# Reviewing a nanobody against an FCB group virulence factor domain-containing protein

The target, a virulence factor domain-containing protein from the FCB group, or possibly one domain of it: MIGMAEQTTYQVLYWREIPAQIRVYANSRPKSYQLPERFQLKIDRIAMEEGLANTDAYLEQWRWTDKATREGEPEKVAQQLIEELSSD

The starting binder, a 113-residue nanobody: DVQLVESGGGLVQPGGSLRLSCAASESTVGSYVMAWYRQGPGEQRELVAVILLLGGIIYADSVKGRFTISRDNAKNMVYLLMSNLRPEDTAVYYCNRQFWDPWGQGTQVTVSS

Predicted structure:
Amino acid sequence: MIGMAEQTTYQVLYWREIPAQIRVYANSRPKSYQLPERFQLKIDRIAMEEGLANTDAYLEQWRWTDKATREGEPEKVAQQLIEELSSD
Amino acid sequence: DVQLVESGGGLVQPGGSLRLSCAASESTVGSYVMAWYRQGPGEQRELVAVILLLGGIIYADSVKGRFTISRDNAKNMVYLLMSNLRPEDTAVYYCNRQFWDPWGQGTQVTVSS
């Protein structure tokens, strides 16, 4: 490297406070990564228990974080983020 | 990774029915929230139906009562049964994991007399 480290742009997809996916930007295209299945199962359970299925209320609570950057190659940044979000 | 191939589109008269199929390359349709989307001429892609991991289903208001999403995990398939079709349902229909990139080729549905 000519004195510069690679920077990766990323976003995290949340439903309420629960993370579900990570998007990293590689080769001008986003690449998606799923968090461990337990996160989506938790989202689904809440949606069913609160009667949100078949309603706009479920869909309206998805949000992407603002784009951020982190040093590292896209795949490694995605792995780091998954580990960090999963350790909570 | 999982490849998803849509099929079952075609030309149909108003009031007709079609069943779309989505075949996954791996046994993973039960591990993701799966969805059907559509994109009409000159329109943005829109969500049509979603099936959750635990089986909850969400439809767009425009298709409620006419379309049915289902999943067969053993066959690794997702389906969209479309009934009482209208000209406004003319679009390319796509199957995907919710919020996932990239997209497949889709299957064309044309509703015309």
């Amino acid at each position: 490297m000519i004195g510069m480290a690679e920077q990766t742009t990323y976003q995290v997809l949340y439903w309420r406070e629960i993370p579900a996916q990570i998007r990293v930007y590689a080769n001008s295209r986003p690449k998606s990564y799923q968090l461990p299945e337990r996160f989506q199962l938790k989202i689904d359970r809440i949606a069913m228990e609160e009667g949100l299925a078949n309603t706009d209320a479920y869909l309206e609570q998805w949000r992407w974080t603002d784009k951020a950057t982190r040093e590292g190659e896209p795949e490694k940044v995605a792995q780091q983020l998954i580990e960090e979000l999963s350790s909570d | 990774d999982v490849q998803l191939v849509e099929s079952g589109g075609g030309l149909v008269q108003p009031g007709g029915s079609l069943r779309l199929s989505c075949a996954a390359s791996e046994s993973t349709v039960g591990s993701y929230v799966m969805a059907w989307y559509r994109q009409g001429p000159g329109e943005q892609r829109e969500l049509v139906a979603v099936i959750l991991l635990l089986g909850g289903i969400i439809y767009a208001d425009s298709v409620k009562g006419r379309f049915t999403i289902s999943r067969d995990n053993a066959k690794n398939m997702v389906y969209l049964l479309m009934s009482n079709l209208r000209p406004e349902d003319t679009a390319v229909y796509y199957c995907n994991r919710q919020f996932w990139d990239p997209w497949g080729q889709g299957t064309q549905v044309t509703v015309s007399s």

The site has a helical part, including target Gln40, Leu41, Asp44, Met48 and Tyr58, and a part built from strands, including Gln21, Arg23, Ser32 and Trp62. The binder's CDR2 faces the helices and the loop around target Asn54, CDR3 meets the strands, and CDR1 lies between them. Residues are numbered sequentially along each chain, without an antibody numbering scheme. All structures and binding effects here are computed, not measured.

## 1. L53Y and L54E

These two CDR2 mutations leave predicted affinity about the same, so the starting design stays. Binder Tyr53 adds a hydrogen bond to target Glu37, while Glu54 keeps the old leucine's packing against Leu41 but loses it against Asp44, Arg45 and Met48. Both backbone hydrogen bonds to Asp44 survive, and the gains and losses may cancel.

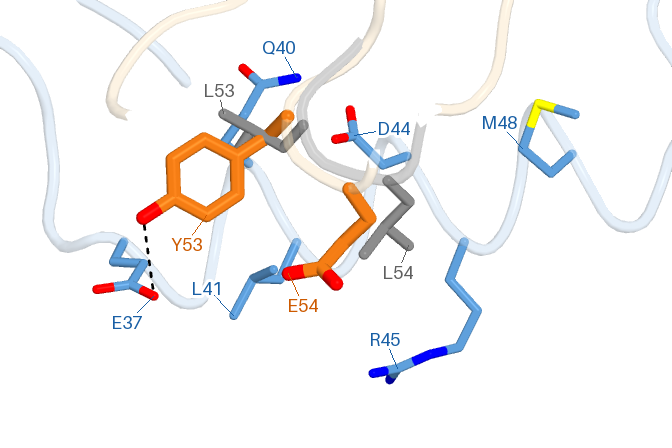
L53Y and L54E beside target Glu37, Leu41, Asp44 and Met48, with old side chains gray, new ones orange and target residues blue. In every panel, a dashed line is a polar contact in that particular model; a bond that most other predictions lack is treated as absent in the text.

## 2. L52N and L54K

The pair is predicted to impair binding severely and is dropped. Binder Leu52 rests against target Asp44 and Tyr58, and Leu54 covers the helix from Leu41 to Met48. The variant cannot be placed reliably. Losing two hydrophobic side chains is a plausible cause, though their effects cannot be separated.

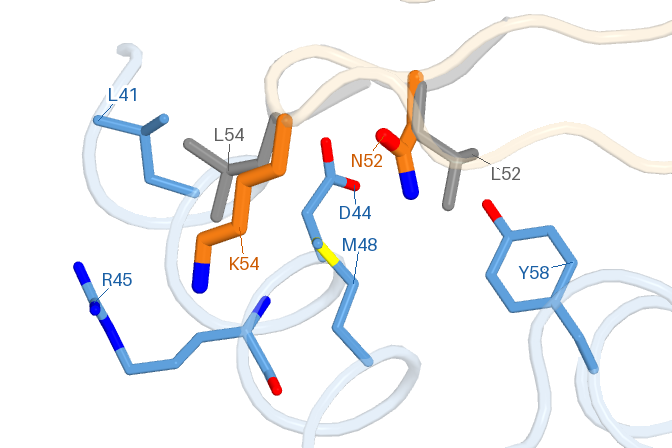
L52N and L54K laid onto the earlier pose, near target Asp44, Arg45, Met48 and Tyr58.

## 3. Q98N

Predicted affinity is essentially unchanged, and the mutation is not kept. In CDR3, Gln98 hydrogen-bonds through its backbone to target Gln21. With the shorter Asn98 the binder shifts and bonds to Gln34 instead, apparently an even trade.

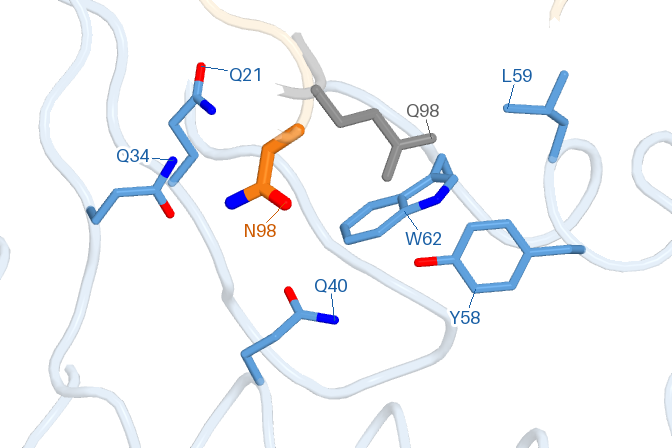
Q98N among target Gln21, Gln34, Gln40 and Trp62.

## 4. V33H and D101Q

By the model, this variant is far less likely to bind, and it is discarded. CDR1 Val33 sits against target Gln40, and CDR3 Asp101 forms a salt bridge with Arg23. Histidine adds bulk and glutamine removes the charge. Either could matter, but the new arrangement is too uncertain to tell.

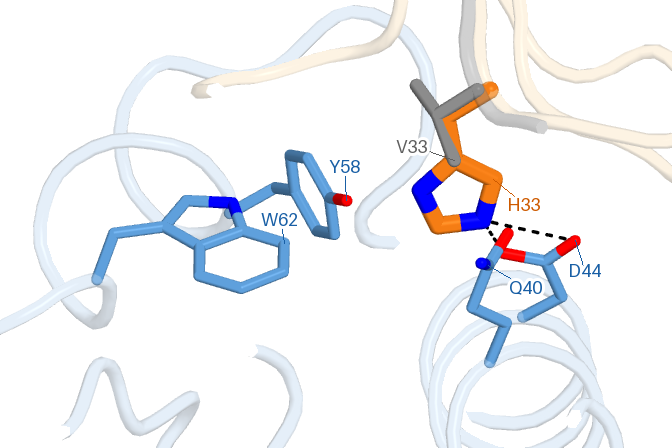
V33H near target Gln40, Asp44, Tyr58 and Trp62.

## 5. L52E

Predicted affinity is much lower, so Leu52 stays. No dependable pose emerges, but the leucine's neighbors suggest a reason: glutamate would bring a negative charge up against target Asp44 and the ring of Tyr58.

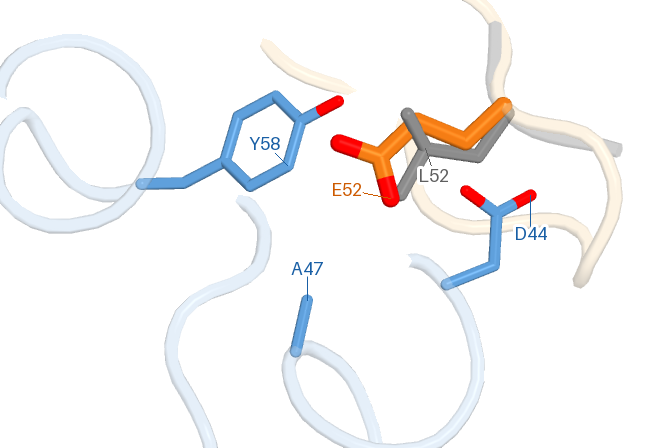
L52E laid onto the earlier pose, beside target Asp44, Ala47 and Tyr58.

## 6. L54P

Proline here is predicted to impair binding greatly and is rejected, with its placement unresolved. It lacks the backbone NH with which binder Leu54 can donate a hydrogen bond to target Asp44. Glu54 kept that bond in step 1 while shedding most of the packing, which points to the backbone as the more sensitive feature.

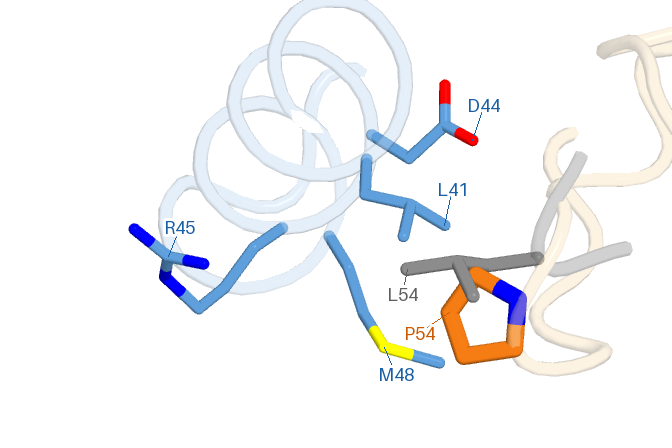
L54P against target Leu41, Asp44, Arg45 and Met48.

## 7. P102Y

The model finds binding about as likely as before, and Pro102 stays. This CDR3 residue only grazes target Arg29, and tyrosine merely brushes Pro30 and Lys31 as well. Binder Asp101 gains hydrogen bonds to target Ser32, while Trp100 loses contact with Gln34. Position 102 appears peripheral.

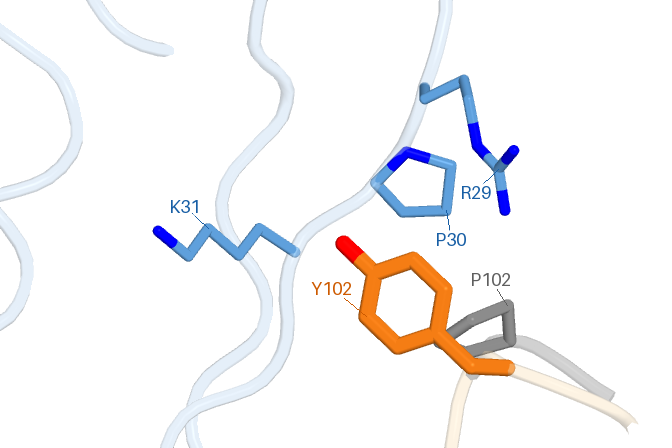
P102Y near target Arg29, Pro30 and Lys31.

## 8. L52R and Q98D

Together these give far lower predicted affinity and are set aside. Arginine might seem a natural partner for target Asp44, but it is long and may not fit beside Tyr58. Aspartate also adds a charge to the residue whose backbone meets target Gln21. Without a trustworthy pose, neither can be singled out.

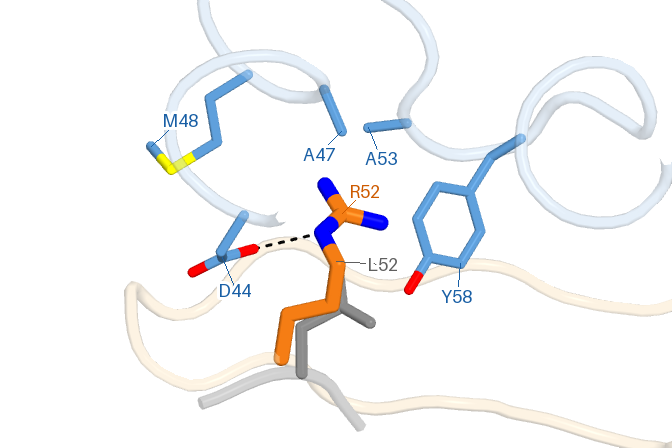
L52R near target Asp44, Ala47, Met48 and Tyr58.

## 9. I58P and D101L

This variant is less likely to bind, by the model, and is not kept. CDR2 Ile58 contacts target Ala53, Tyr58 and Leu59. Proline could disturb that packing and the local backbone, while Leu101 cannot form the salt bridge with Arg23. The actual new contacts are uncertain.

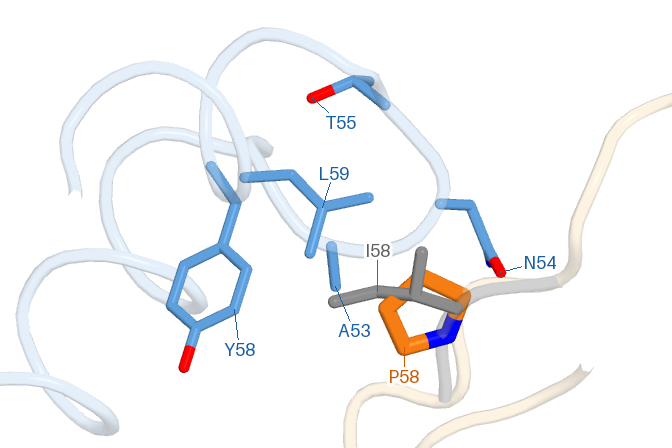
I58P laid onto the earlier pose, near target Ala53, Asn54, Tyr58 and Leu59.

## 10. L53N

Asparagine is predicted to impair binding, so the starting design remains the best design so far. Binder Leu53 lies against target Gln40, Leu41 and Asp44. The variant has no settled pose, but a short polar amide probably covers this helix surface less well.

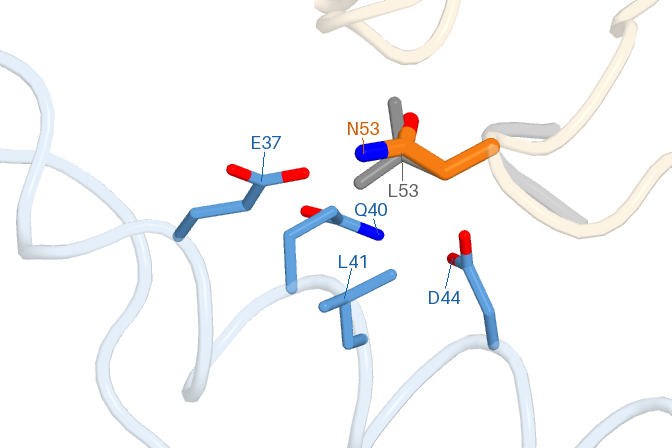
L53N beside target Glu37, Gln40, Leu41 and Asp44.

## 11. L52A

Predicted affinity is higher, and this becomes the best design so far. Alanine makes only faint contact with target Asp44 and Tyr58. Further along CDR2, binder Ile58 trades target Ala53 for Asn54 and Thr55, and Ile57 gains a backbone hydrogen bond to Asn54. The smaller side chain may let the loop settle more comfortably.

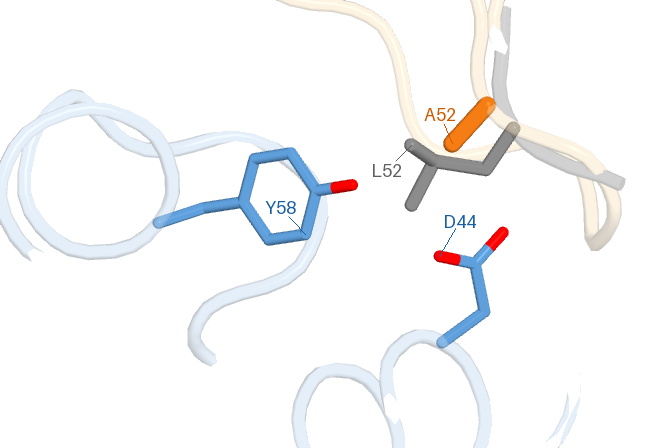
L52A beside target Asp44 and Tyr58.

## 12. Y32L and Q98S

On the Ala52 design, the pair is predicted to impair binding heavily and is dropped. It removes the CDR1 aromatic ring lying against target Gln34 and shortens the CDR3 residue bonded to Gln21. The model cannot place the variant firmly, and the cost could come from either mutation.

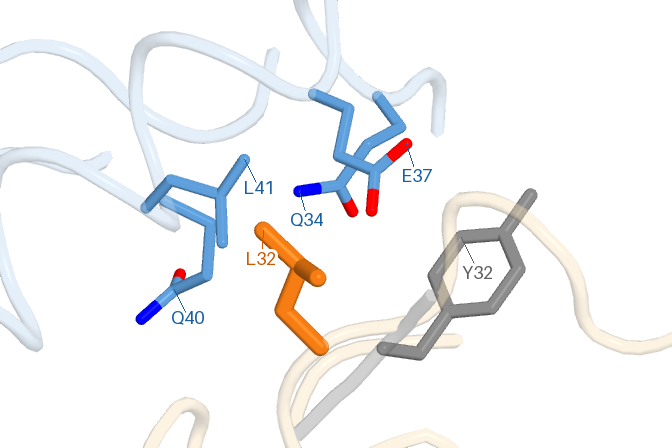
Y32L laid onto the earlier pose, near target Gln34, Glu37 and Gln40.

## 13. V33S and A52M

Predicted affinity is far lower, and neither mutation is kept. Binder Ser33 swaps packing on target Gln40 for a hydrogen bond to Asp44, and Met52 presses against Asp44, Ala47 and Tyr58. However, two backbone hydrogen bonds disappear, from binder Ile57 to target Asn54 and from Phe99 to Arg23. Renewed bulk at 52 may unseat the loops, though Ser33 could also contribute.

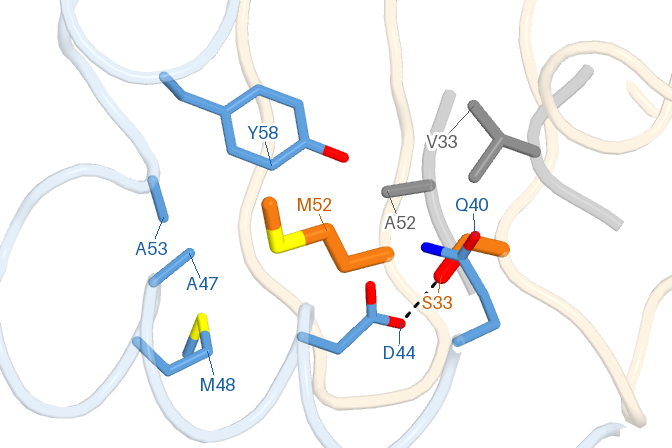
V33S and A52M among target Gln40, Asp44, Ala47 and Tyr58.

## 14. I57S

The model makes this CDR2 variant less likely to bind, so Ile57 stays. Serine preserves the backbone hydrogen bond to target Asn54. Elsewhere, binder Val50 gains contact with target Leu59 and Asp101 loses a backbone bond to Ser32. These contacts do not clearly explain the decline.

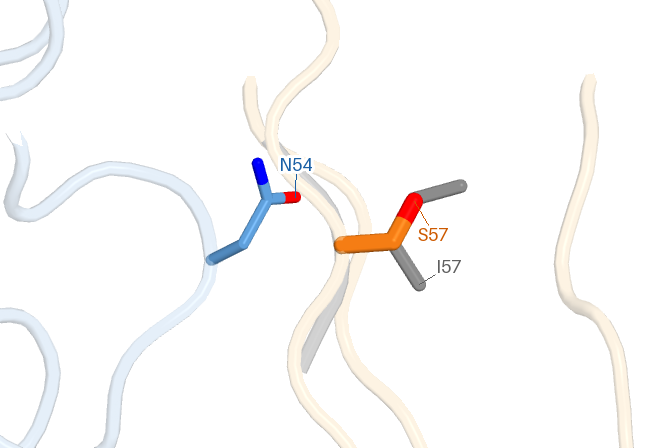
I57S beside target Asn54.

## 15. L53F

Phenylalanine gives much lower predicted affinity and is rejected, with no reliable pose. Its rigid ring may fit poorly where leucine meets target Gln40 and Leu41. Size alone is an incomplete explanation, since tyrosine was tolerated in step 1, although with a hydrogen bond to Glu37 and different neighbors at 52 and 54.

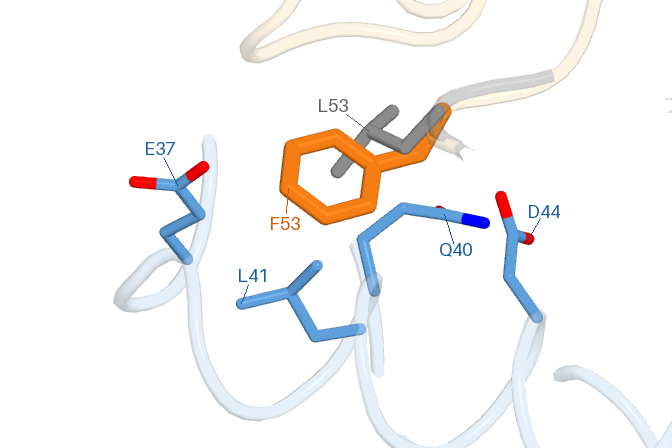
L53F laid onto the earlier pose, near target Glu37, Gln40, Leu41 and Asp44.

## 16. V33Y and F99V

These mutations are predicted to impair binding sharply and are discarded. CDR3 Phe99 fills a hydrophobic patch formed by target Leu13, Trp62 and Trp64, which valine could hardly cover. Tyr33 might also crowd target Gln40. The pose is uncertain, and either explanation is possible.

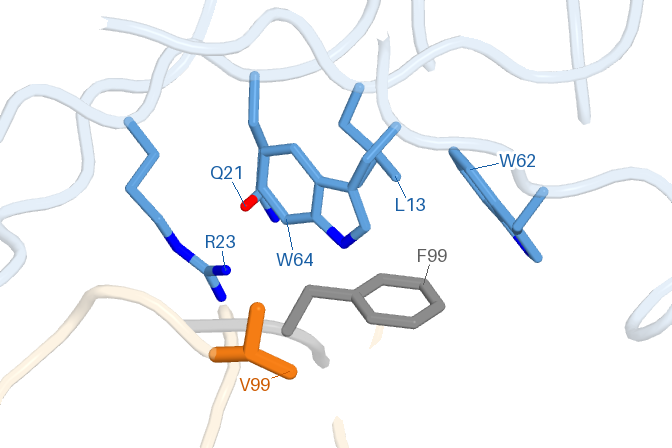
F99V laid onto the earlier pose, near target Leu13, Arg23, Trp62 and Trp64.

## 17. L53V

Valine is predicted to improve binding and joins Ala52 in the best design so far. It gives up contact with target Leu41 but keeps the packing on Gln40 and the backbone hydrogen bond to Asp44. No new contact accounts for the gain; a compact, branched side chain may simply suit the loop's shape.

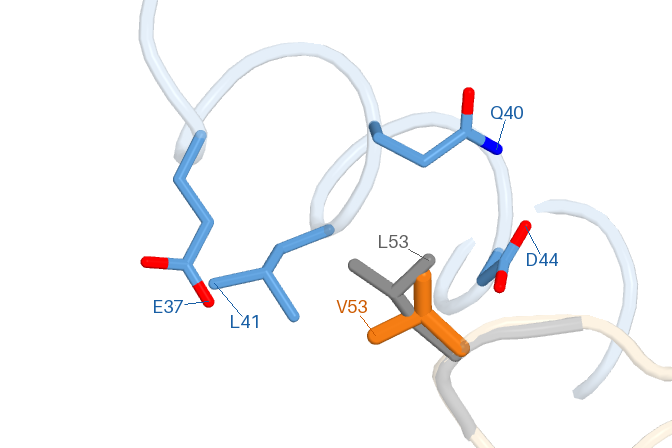
L53V beside target Glu37, Gln40, Leu41 and Asp44.

## 18. Q98L and D101E

Predicted affinity is higher with this CDR3 pair, and both are kept. Binder Leu98 retains the backbone bond to target Gln21 and adds hydrophobic packing against Trp62. Glu101 loses the Arg23 salt bridge, stays against Pro30 and adds a backbone-to-backbone hydrogen bond with Ser32. Either mutation could supply the gain, but the salt bridge appears dispensable here.

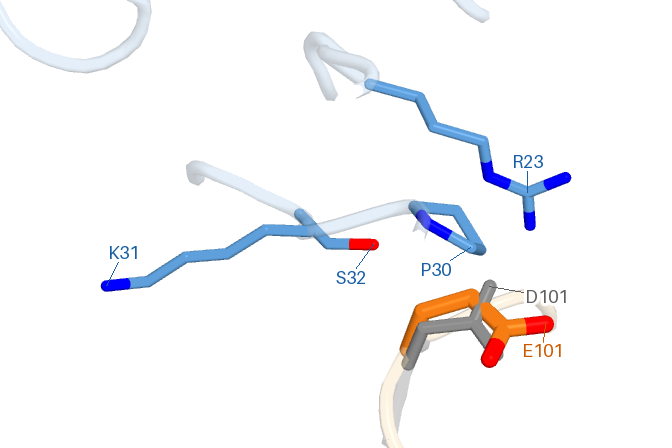
D101E near target Arg23, Pro30, Lys31 and Ser32.

## The resulting design

The best design overall carries L52A, L53V, Q98L and D101E: DVQLVESGGGLVQPGGSLRLSCAASESTVGSYVMAWYRQGPGEQRELVAVIAVLGGIIYADSVKGRFTISRDNAKNMVYLLMSNLRPEDTAVYYCNRLFWEPWGQGTQVTVSS

Its predicted affinity is far higher than that of the starting design, and its interface is modelled with confidence.

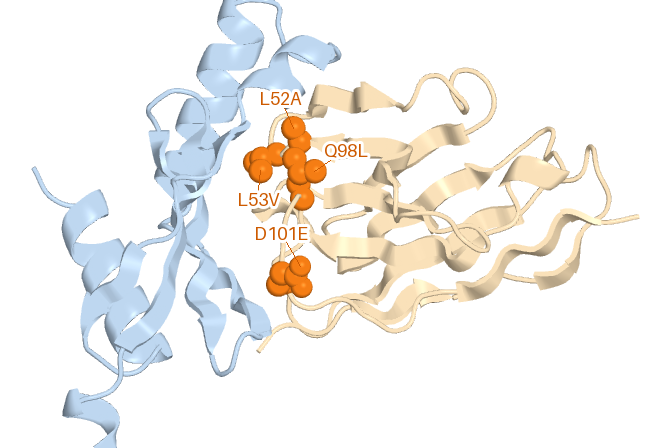
The final complex, with the target pale blue, the binder pale orange and the changed side chains as orange spheres.

## What this target wants from a binder

On the helical side, the predictions favor a compact CDR2: alanine at 52, valine at 53, and leucine at 54 covering target Leu41 through Met48. The backbones of binder 53 and 54 should stay free to bond with Asp44. Ile57 holds target Asn54 through its backbone, while Ile58 packs against Tyr58 and Leu59, with framework Leu47 also meeting Leu59.

On the strands, they favor hydrophobic Leu98 and Phe99 against target Trp62, Trp100 across Gln21 and Ser32 to Gln34, and Glu101 beside Pro30. Backbone bonds to Gln21, Arg23 and Ser32 secure this loop. In CDR1, Ser31, Tyr32 and Val33 meet target Glu37, Gln34 and Gln40, respectively.

The predictions argue against glutamate at 52, asparagine or phenylalanine at 53, proline at 54 and serine at 57. Long side chains at 52, proline at 58 and replacements for Tyr32, Val33 or Phe99 also merit caution, although they were tried only in pairs.